Editing a minibinder against thioredoxin

The target is thioredoxin from Bacillota, or possibly one domain of it: MKIEVFESGCCKPSNVYGLVERAVNESSVNAEMTKVSDTIEAVKRGIIRTPALVIDDKVVCAGRVPEYDEIVNWLSGGKSSR

The starting minibinder is: SMEREAERLIREAEELESKLMREAAEFLREVIRDKSLPKEIRRLALLAFRLAVREARKEASNPAAVDELAHQGTFTMRQLVKKGRQ

Predicted structure:
Amino acid sequence: MKIEVFESGCCKPSNVYGLVERAVNESSVNAEMTKVSDTIEAVKRGIIRTPALVIDDKVVCAGRVPEYDEIVNWLSGGKSSR
Amino acid sequence: SMEREAERLIREAEELESKLMREAAEFLREVIRDKSLPKEIRRLALLAFRLAVREARKEASNPAAVDELAHQGTFTMRQLVKKGRQ
Repeated sequence: MKIEVFESGCCKPSNVYGLVERAVNESSVNAEMTKVSDTIEAVKRGIIRTPALVIDDKVVCAGRVPEYDEIVNWLSGGKSSR
Repeated sequence: SMEREAERLIREAEELESKLMREAAEFLREVIRDKSLPKEIRRLALLAFRLAVREARKEASNPAAVDELAHQGTFTMRQLVKKGRQ
């Protein structure tokens, strides 16, 4: 599972990366996590709203800090239902 | 051309009736016309504005969301200009 956290932006710092890291650890999911802080790289990826969470190349959340329970759900529901 | 696409996007953005989006559009126009900037930088600025307008149109009935996207678009374009002047 590939997880990318986009934390570029003009204003408030966020800690979506830390929140996701905790959820990955507690869910025992095998994931590769990356933080993207470069605004230009975000635009090249088609992302203008940050913070953004991308799981397996799908944007699951953008423009807000997700709730912990949402992250846990995406980690379990992000896998194929078959 | 970049200029034709920019003007098309600016016309679409006018429908959002946002002062901040109009200011972002004016900044895009300045960036596109600034030949001292690399073409790739100008193309990325156009992309940033296109993304901001597209997202704002999904929330056109929410003025605060439109203004936030205009702000992010302008911020992104300013970062691009800064990089292009190195």

All structures and outcomes here are computed, and none has been tested in the laboratory.

We begin with L69Y, in the binder's fourth helix, where Leu69 rests against the target's Arg49. This candidate is predicted to bind far worse. The tyrosine keeps that contact and adds a hydrogen bond to Arg49, but the binder's Glu59 loses its salt bridge to the same arginine. The new bond may come at the expense of a more useful one.

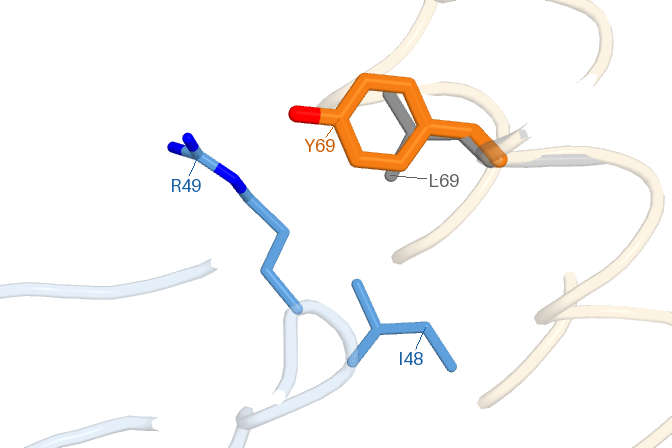
L69Y beside target Ile48 and Arg49, with the old side chain gray, the new one orange and target residues blue. Here and below, any dashes link polar atoms that lie close in one sampled model; the description keeps to bonds found in a majority of the models.

In the third helix, A48W replaces a small alanine touching the target's Val43. The edit is predicted to be strongly deleterious. Tryptophan reaches both Val43 and Ile48 on the target, yet binder residues Leu44, His71 and Thr76 each lose a contact. The big ring probably props the two surfaces apart.

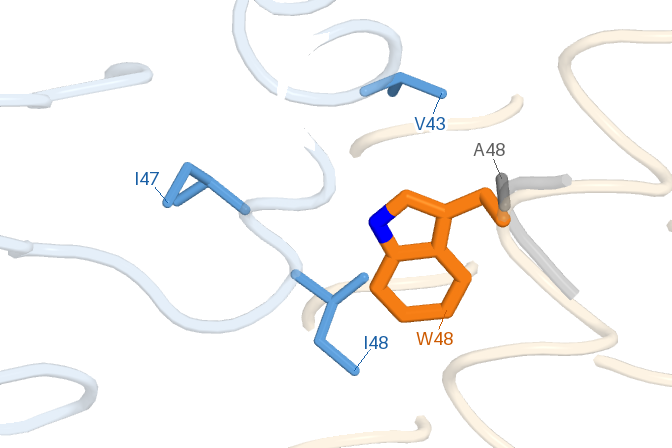
A48W with target Val43, Ile47 and Ile48.

H71A trims a fourth-helix histidine that lies against the target's Cys10. The change is predicted to be about neutral. Alanine only grazes Cys10, which suggests that the histidine contributes little in this setting. We keep the starting sequence as the working design.

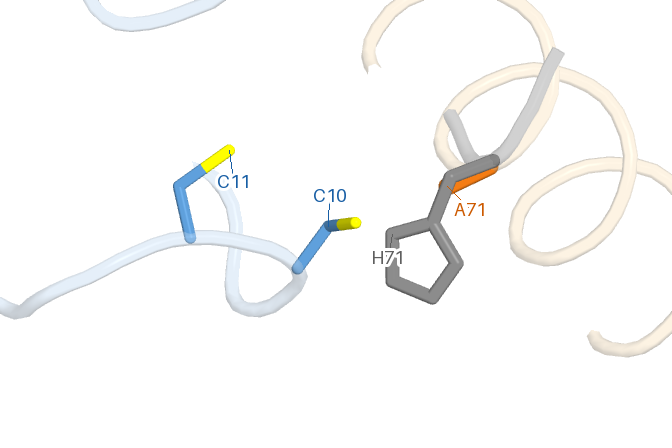
H71A near target Cys10 and Cys11.

Next comes L51P, at a third-helix leucine that meets the target's loop residues Gly46 and Ile48. The result is a far poorer predicted binder, with no reliable placement on the target. Proline lacks a backbone amide hydrogen, so it likely disturbs the helix while also removing a hydrophobic contact.

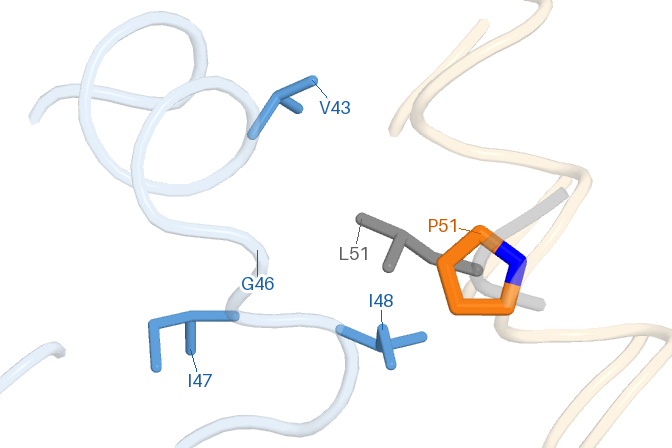
L51P with target Val43, Gly46, Ile47 and Ile48.

T76W enlarges a fourth-helix threonine that touches Thr39 and Val43 on a target helix. This candidate is predicted to bind worse. Tryptophan keeps both partners and spreads to the target's Ser8, Ala42 and Ile48, while the binder's His71 leaves Cys10. Touching more is not always fitting better, and the bulk may shift the helix.

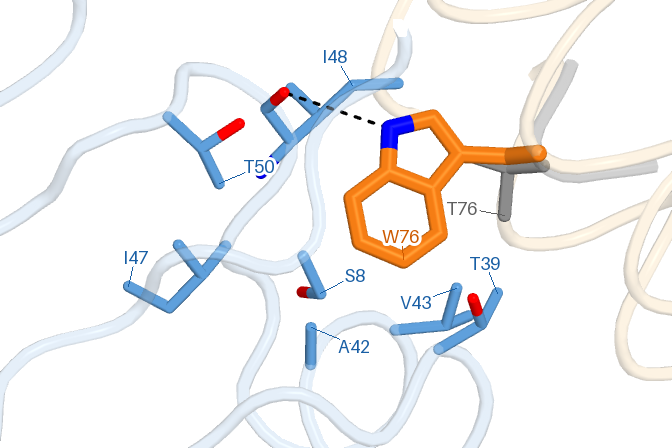
T76W among target Ser8, Thr39, Ala42, Val43, Ile47, Ile48 and Thr50.

Now we take L47F, F75A and T76L together. Binder Leu47 touches the target's Val43, Phe75 covers Gly9, Cys10 and Thr39, and Thr76 meets Thr39 and Val43. The combination is predicted to be strongly deleterious. The new Phe47 stays on Val43, Leu76 trades Thr39 for Ile48, and Ala75 makes no lasting contact. Losing the ring at 75 is a plausible cause, but we cannot separate the edits.

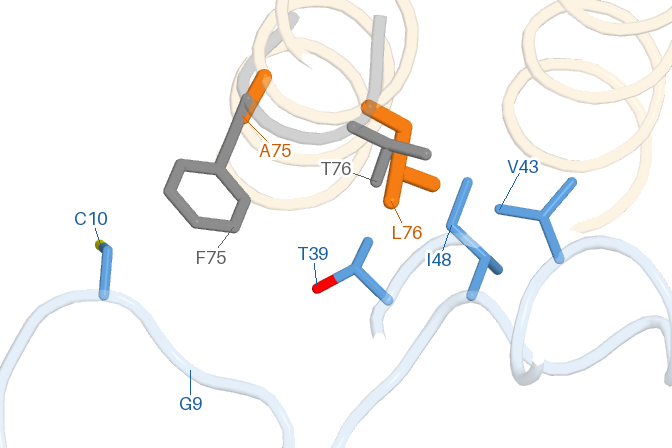
T76L and F75A with target Gly9, Cys10, Thr39, Val43 and Ile48.

Q72F changes a fourth-helix glutamine that only brushes the target's Gly9, Cys10 and Ile48. This is a better predicted binder, and it becomes the working design. Phenylalanine settles against target Ile48, Arg49 and Thr50, although the binder's His71 and Thr76 each give up a contact. A hydrophobic ring seems to fill space along this loop that the polar glutamine left underused.

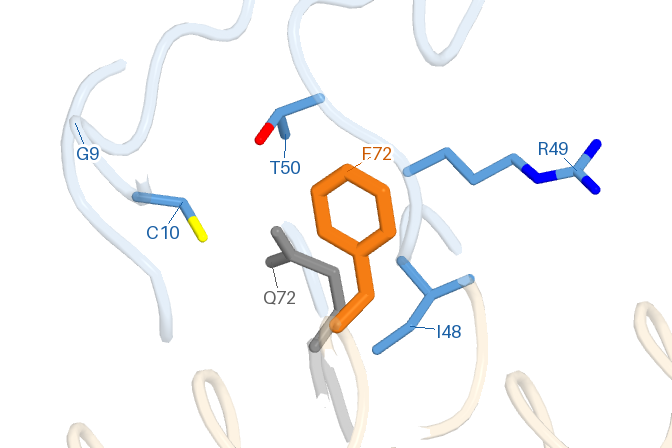
Q72F with target Gly9, Cys10, Ile48, Arg49 and Thr50.

One position along, G73R puts an arginine in place of a glycine that just skims the target's Ile48. The candidate is predicted to bind far worse, and no dependable complex emerges. There is probably no room here for a long side chain, particularly a charged one beside a hydrophobic residue.

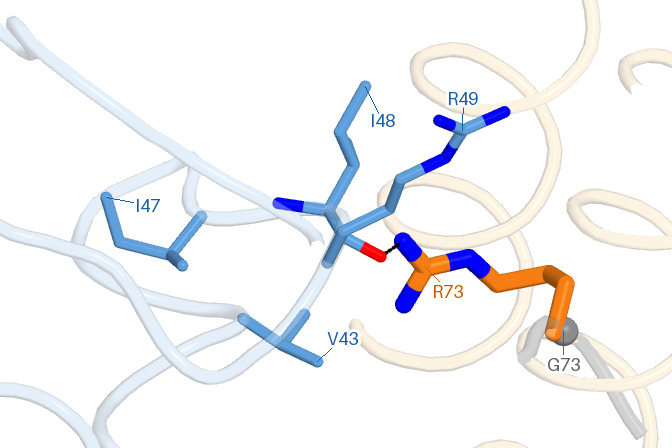
G73R with target Val43, Ile47, Ile48 and Arg49.

Back in the third helix, A52F replaces an alanine that also lies at the fringe of the target's Ile48. We get a much poorer predicted binder. The new ring does reach Ile48, but the binder's Phe72 and Thr76 both lose touch with it. The ring apparently competes for a surface that is already well served.

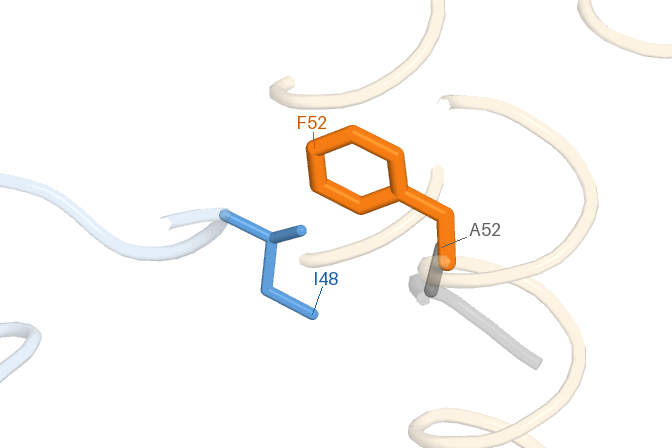
A52F beside target Ile48.

L47R exchanges a third-helix leucine, lying on the target's Val43, for arginine. The edit is predicted to be beneficial, so it joins Q72F in the working design. Arginine retains the Val43 contact and hydrogen-bonds to the backbone of target Val43 and Lys44, though the binder's Leu44 slips off Lys44. These target residues lie near the end of a helix, where exposed carbonyls could suit a positively charged hydrogen-bond donor.

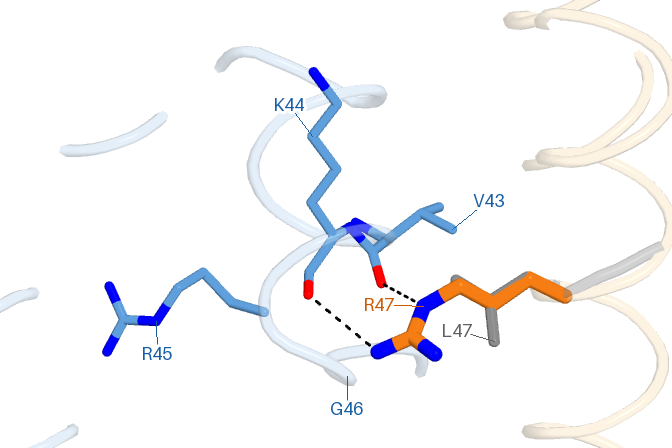
L47R with target Val43, Lys44, Arg45 and Gly46.

The next candidate combines R22L, D67E and L69I. Binder Arg22, in the second helix, and Asp67, in the fourth, have no persistent target contact, while Leu69 leans on the target's Arg49. It is predicted to bind better, and all three edits enter the working design. Leu22 and Glu67 remain out of contact, and Ile69 stays on Arg49. Elsewhere, binder Leu44, Leu51 and Ala52 gain contacts with target Lys44, Val43 and Ile48 respectively, while a few others lapse. The helices may sit a little differently, but the contacts do not tell us which edit matters.

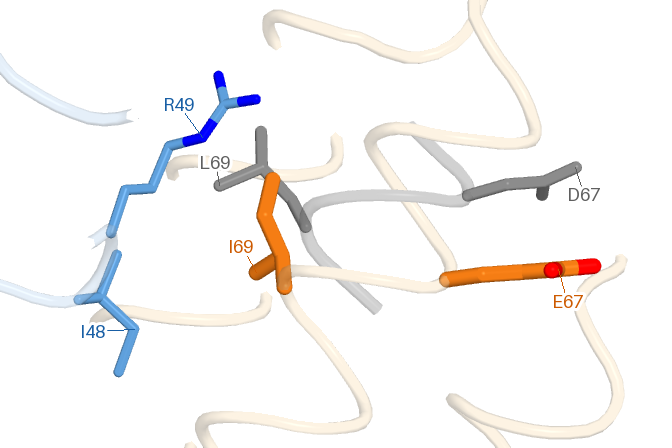
L69I and D67E with target Ile48 and Arg49.

F72Y adds a hydroxyl to the binder's Phe72, which now touches the target's Cys10, Thr39, Ile48 and Thr50. This one is a poorer predicted binder. Tyrosine hydrogen-bonds to the Thr50 backbone and reaches Cys11 and Arg49, but leaves Thr39. Meanwhile, the binder's His71 loses a hydrogen bond to the Cys10 backbone, and its Ala52 comes off Ile48. Accommodating the hydroxyl may pull the neighbors out of place.

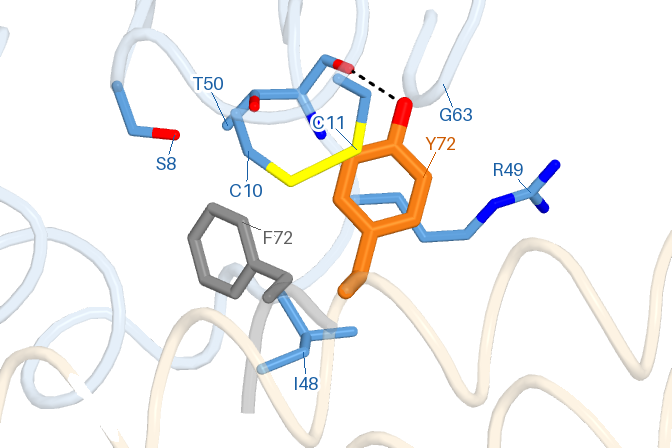
F72Y among target Ser8, Cys10, Cys11, Ile48, Arg49, Thr50 and Gly63.

F72A removes the same ring from its place among those target residues. The edit is predicted to be deleterious. Alanine has only glancing contact with Ile48 and Arg49, and binder Leu51 and Ala52 let go of Val43 and Ile48 respectively. Together with the glutamine and tyrosine results, this suggests that the site prefers a large, wholly nonpolar side chain.

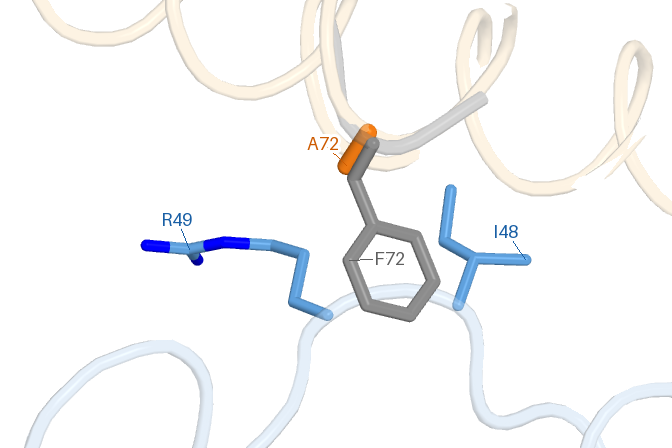
F72A near target Ile48 and Arg49, with the old binder laid onto the new pose.

Consider R47P, A52E and F75A in one candidate. Binder Arg47 bonds to the target backbone at Val43 and Lys44, Ala52 touches Ile48, and Phe75 lies over Cys10 and Thr39. Predicted binding is far worse, and the binder finds no trustworthy position. A proline in a helix, a charge against isoleucine and a missing ring could each do harm, so we cannot single one out.

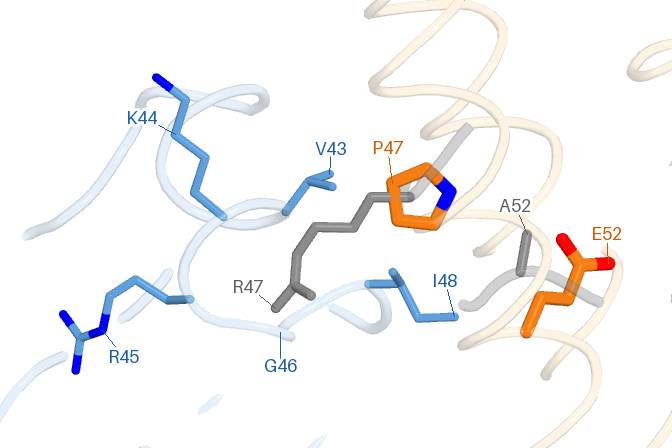
R47P and A52E with target Val43, Lys44, Arg45, Gly46 and Ile48.

R47E reverses the charge of the binder arginine that touches the target's Val43 and bonds to the backbone there and at Lys44. The candidate is predicted to bind worse. Glutamate still touches Val43, but the hydrogen bonds are gone, as is a salt bridge from binder Glu55 to target Arg49. A carboxylate cannot donate to backbone carbonyls, which likely explains the drop.

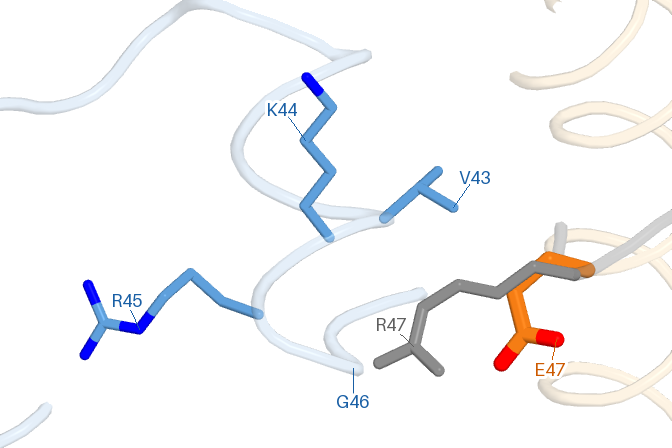
R47E with target Val43, Lys44, Arg45 and Gly46.

R47S puts a short polar side chain in place of that arginine, again at the target's Val43 and Lys44. It yields a poorer predicted binder. Serine scarcely reaches Val43 and makes neither backbone bond. Binder Glu68 gains a salt bridge to target Arg49, but Glu55 loses its own. Serine can donate a hydrogen bond, so the position seems to need length as well.

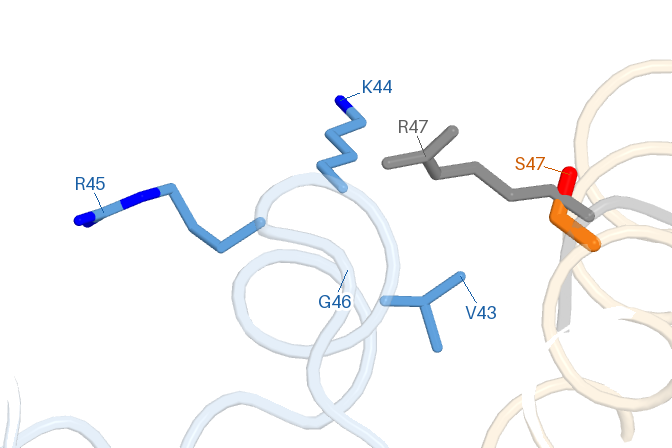
R47S with target Val43, Lys44, Arg45 and Gly46.

The best design overall therefore carries R22L, L47R, D67E, L69I and Q72F. It is predicted to bind far better than the start, with a confidently modelled interface.

Its sequence is: SMEREAERLIREAEELESKLMLEAAEFLREVIRDKSLPKEIRRLALRAFRLAVREARKEASNPAAVEEIAHFGTFTMRQLVKKGRQ

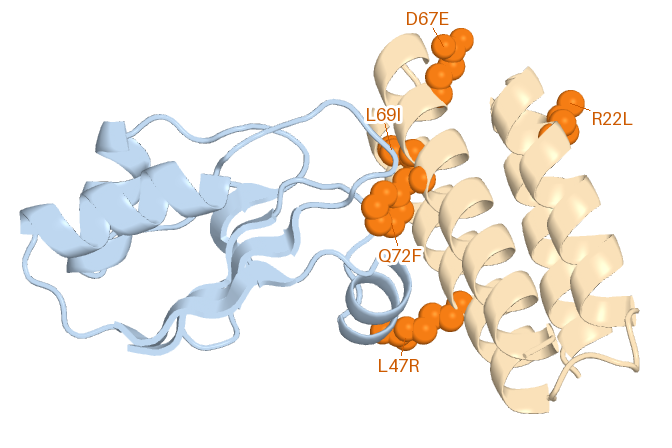
The final complex, with the target pale blue, the binder pale orange and the side chains that differ from the start as orange spheres.

So what does this thioredoxin want? The predictions favor a close hydrophobic fit from the binder's third and fourth helices around the target's Val43 and Ile48. Phenylalanine does best among the residues tried at binder position 72, where it spans target Cys10, Thr39, Ile48 and Thr50. Binder Leu51 covers Val43, Gly46 and Ile48, and Phe75 covers Cys10 and Thr39, though we never see Phe75 edited alone.

Around that core, the predictions favor arginine at binder position 47, a long donor that reaches the target backbone at Val43 and Lys44. The target's Arg49 is met by salt bridges from binder Glu55 and Glu59, and by an aliphatic side chain at 69.

They also favor keeping binder Ala48, Ala52 and Gly73 small, and Thr76 modest in size. The things to avoid are bulk at those positions, proline in the contacting helices, and tyrosine at 69 or 72, where a new hydrogen bond arrives at the cost of existing contacts.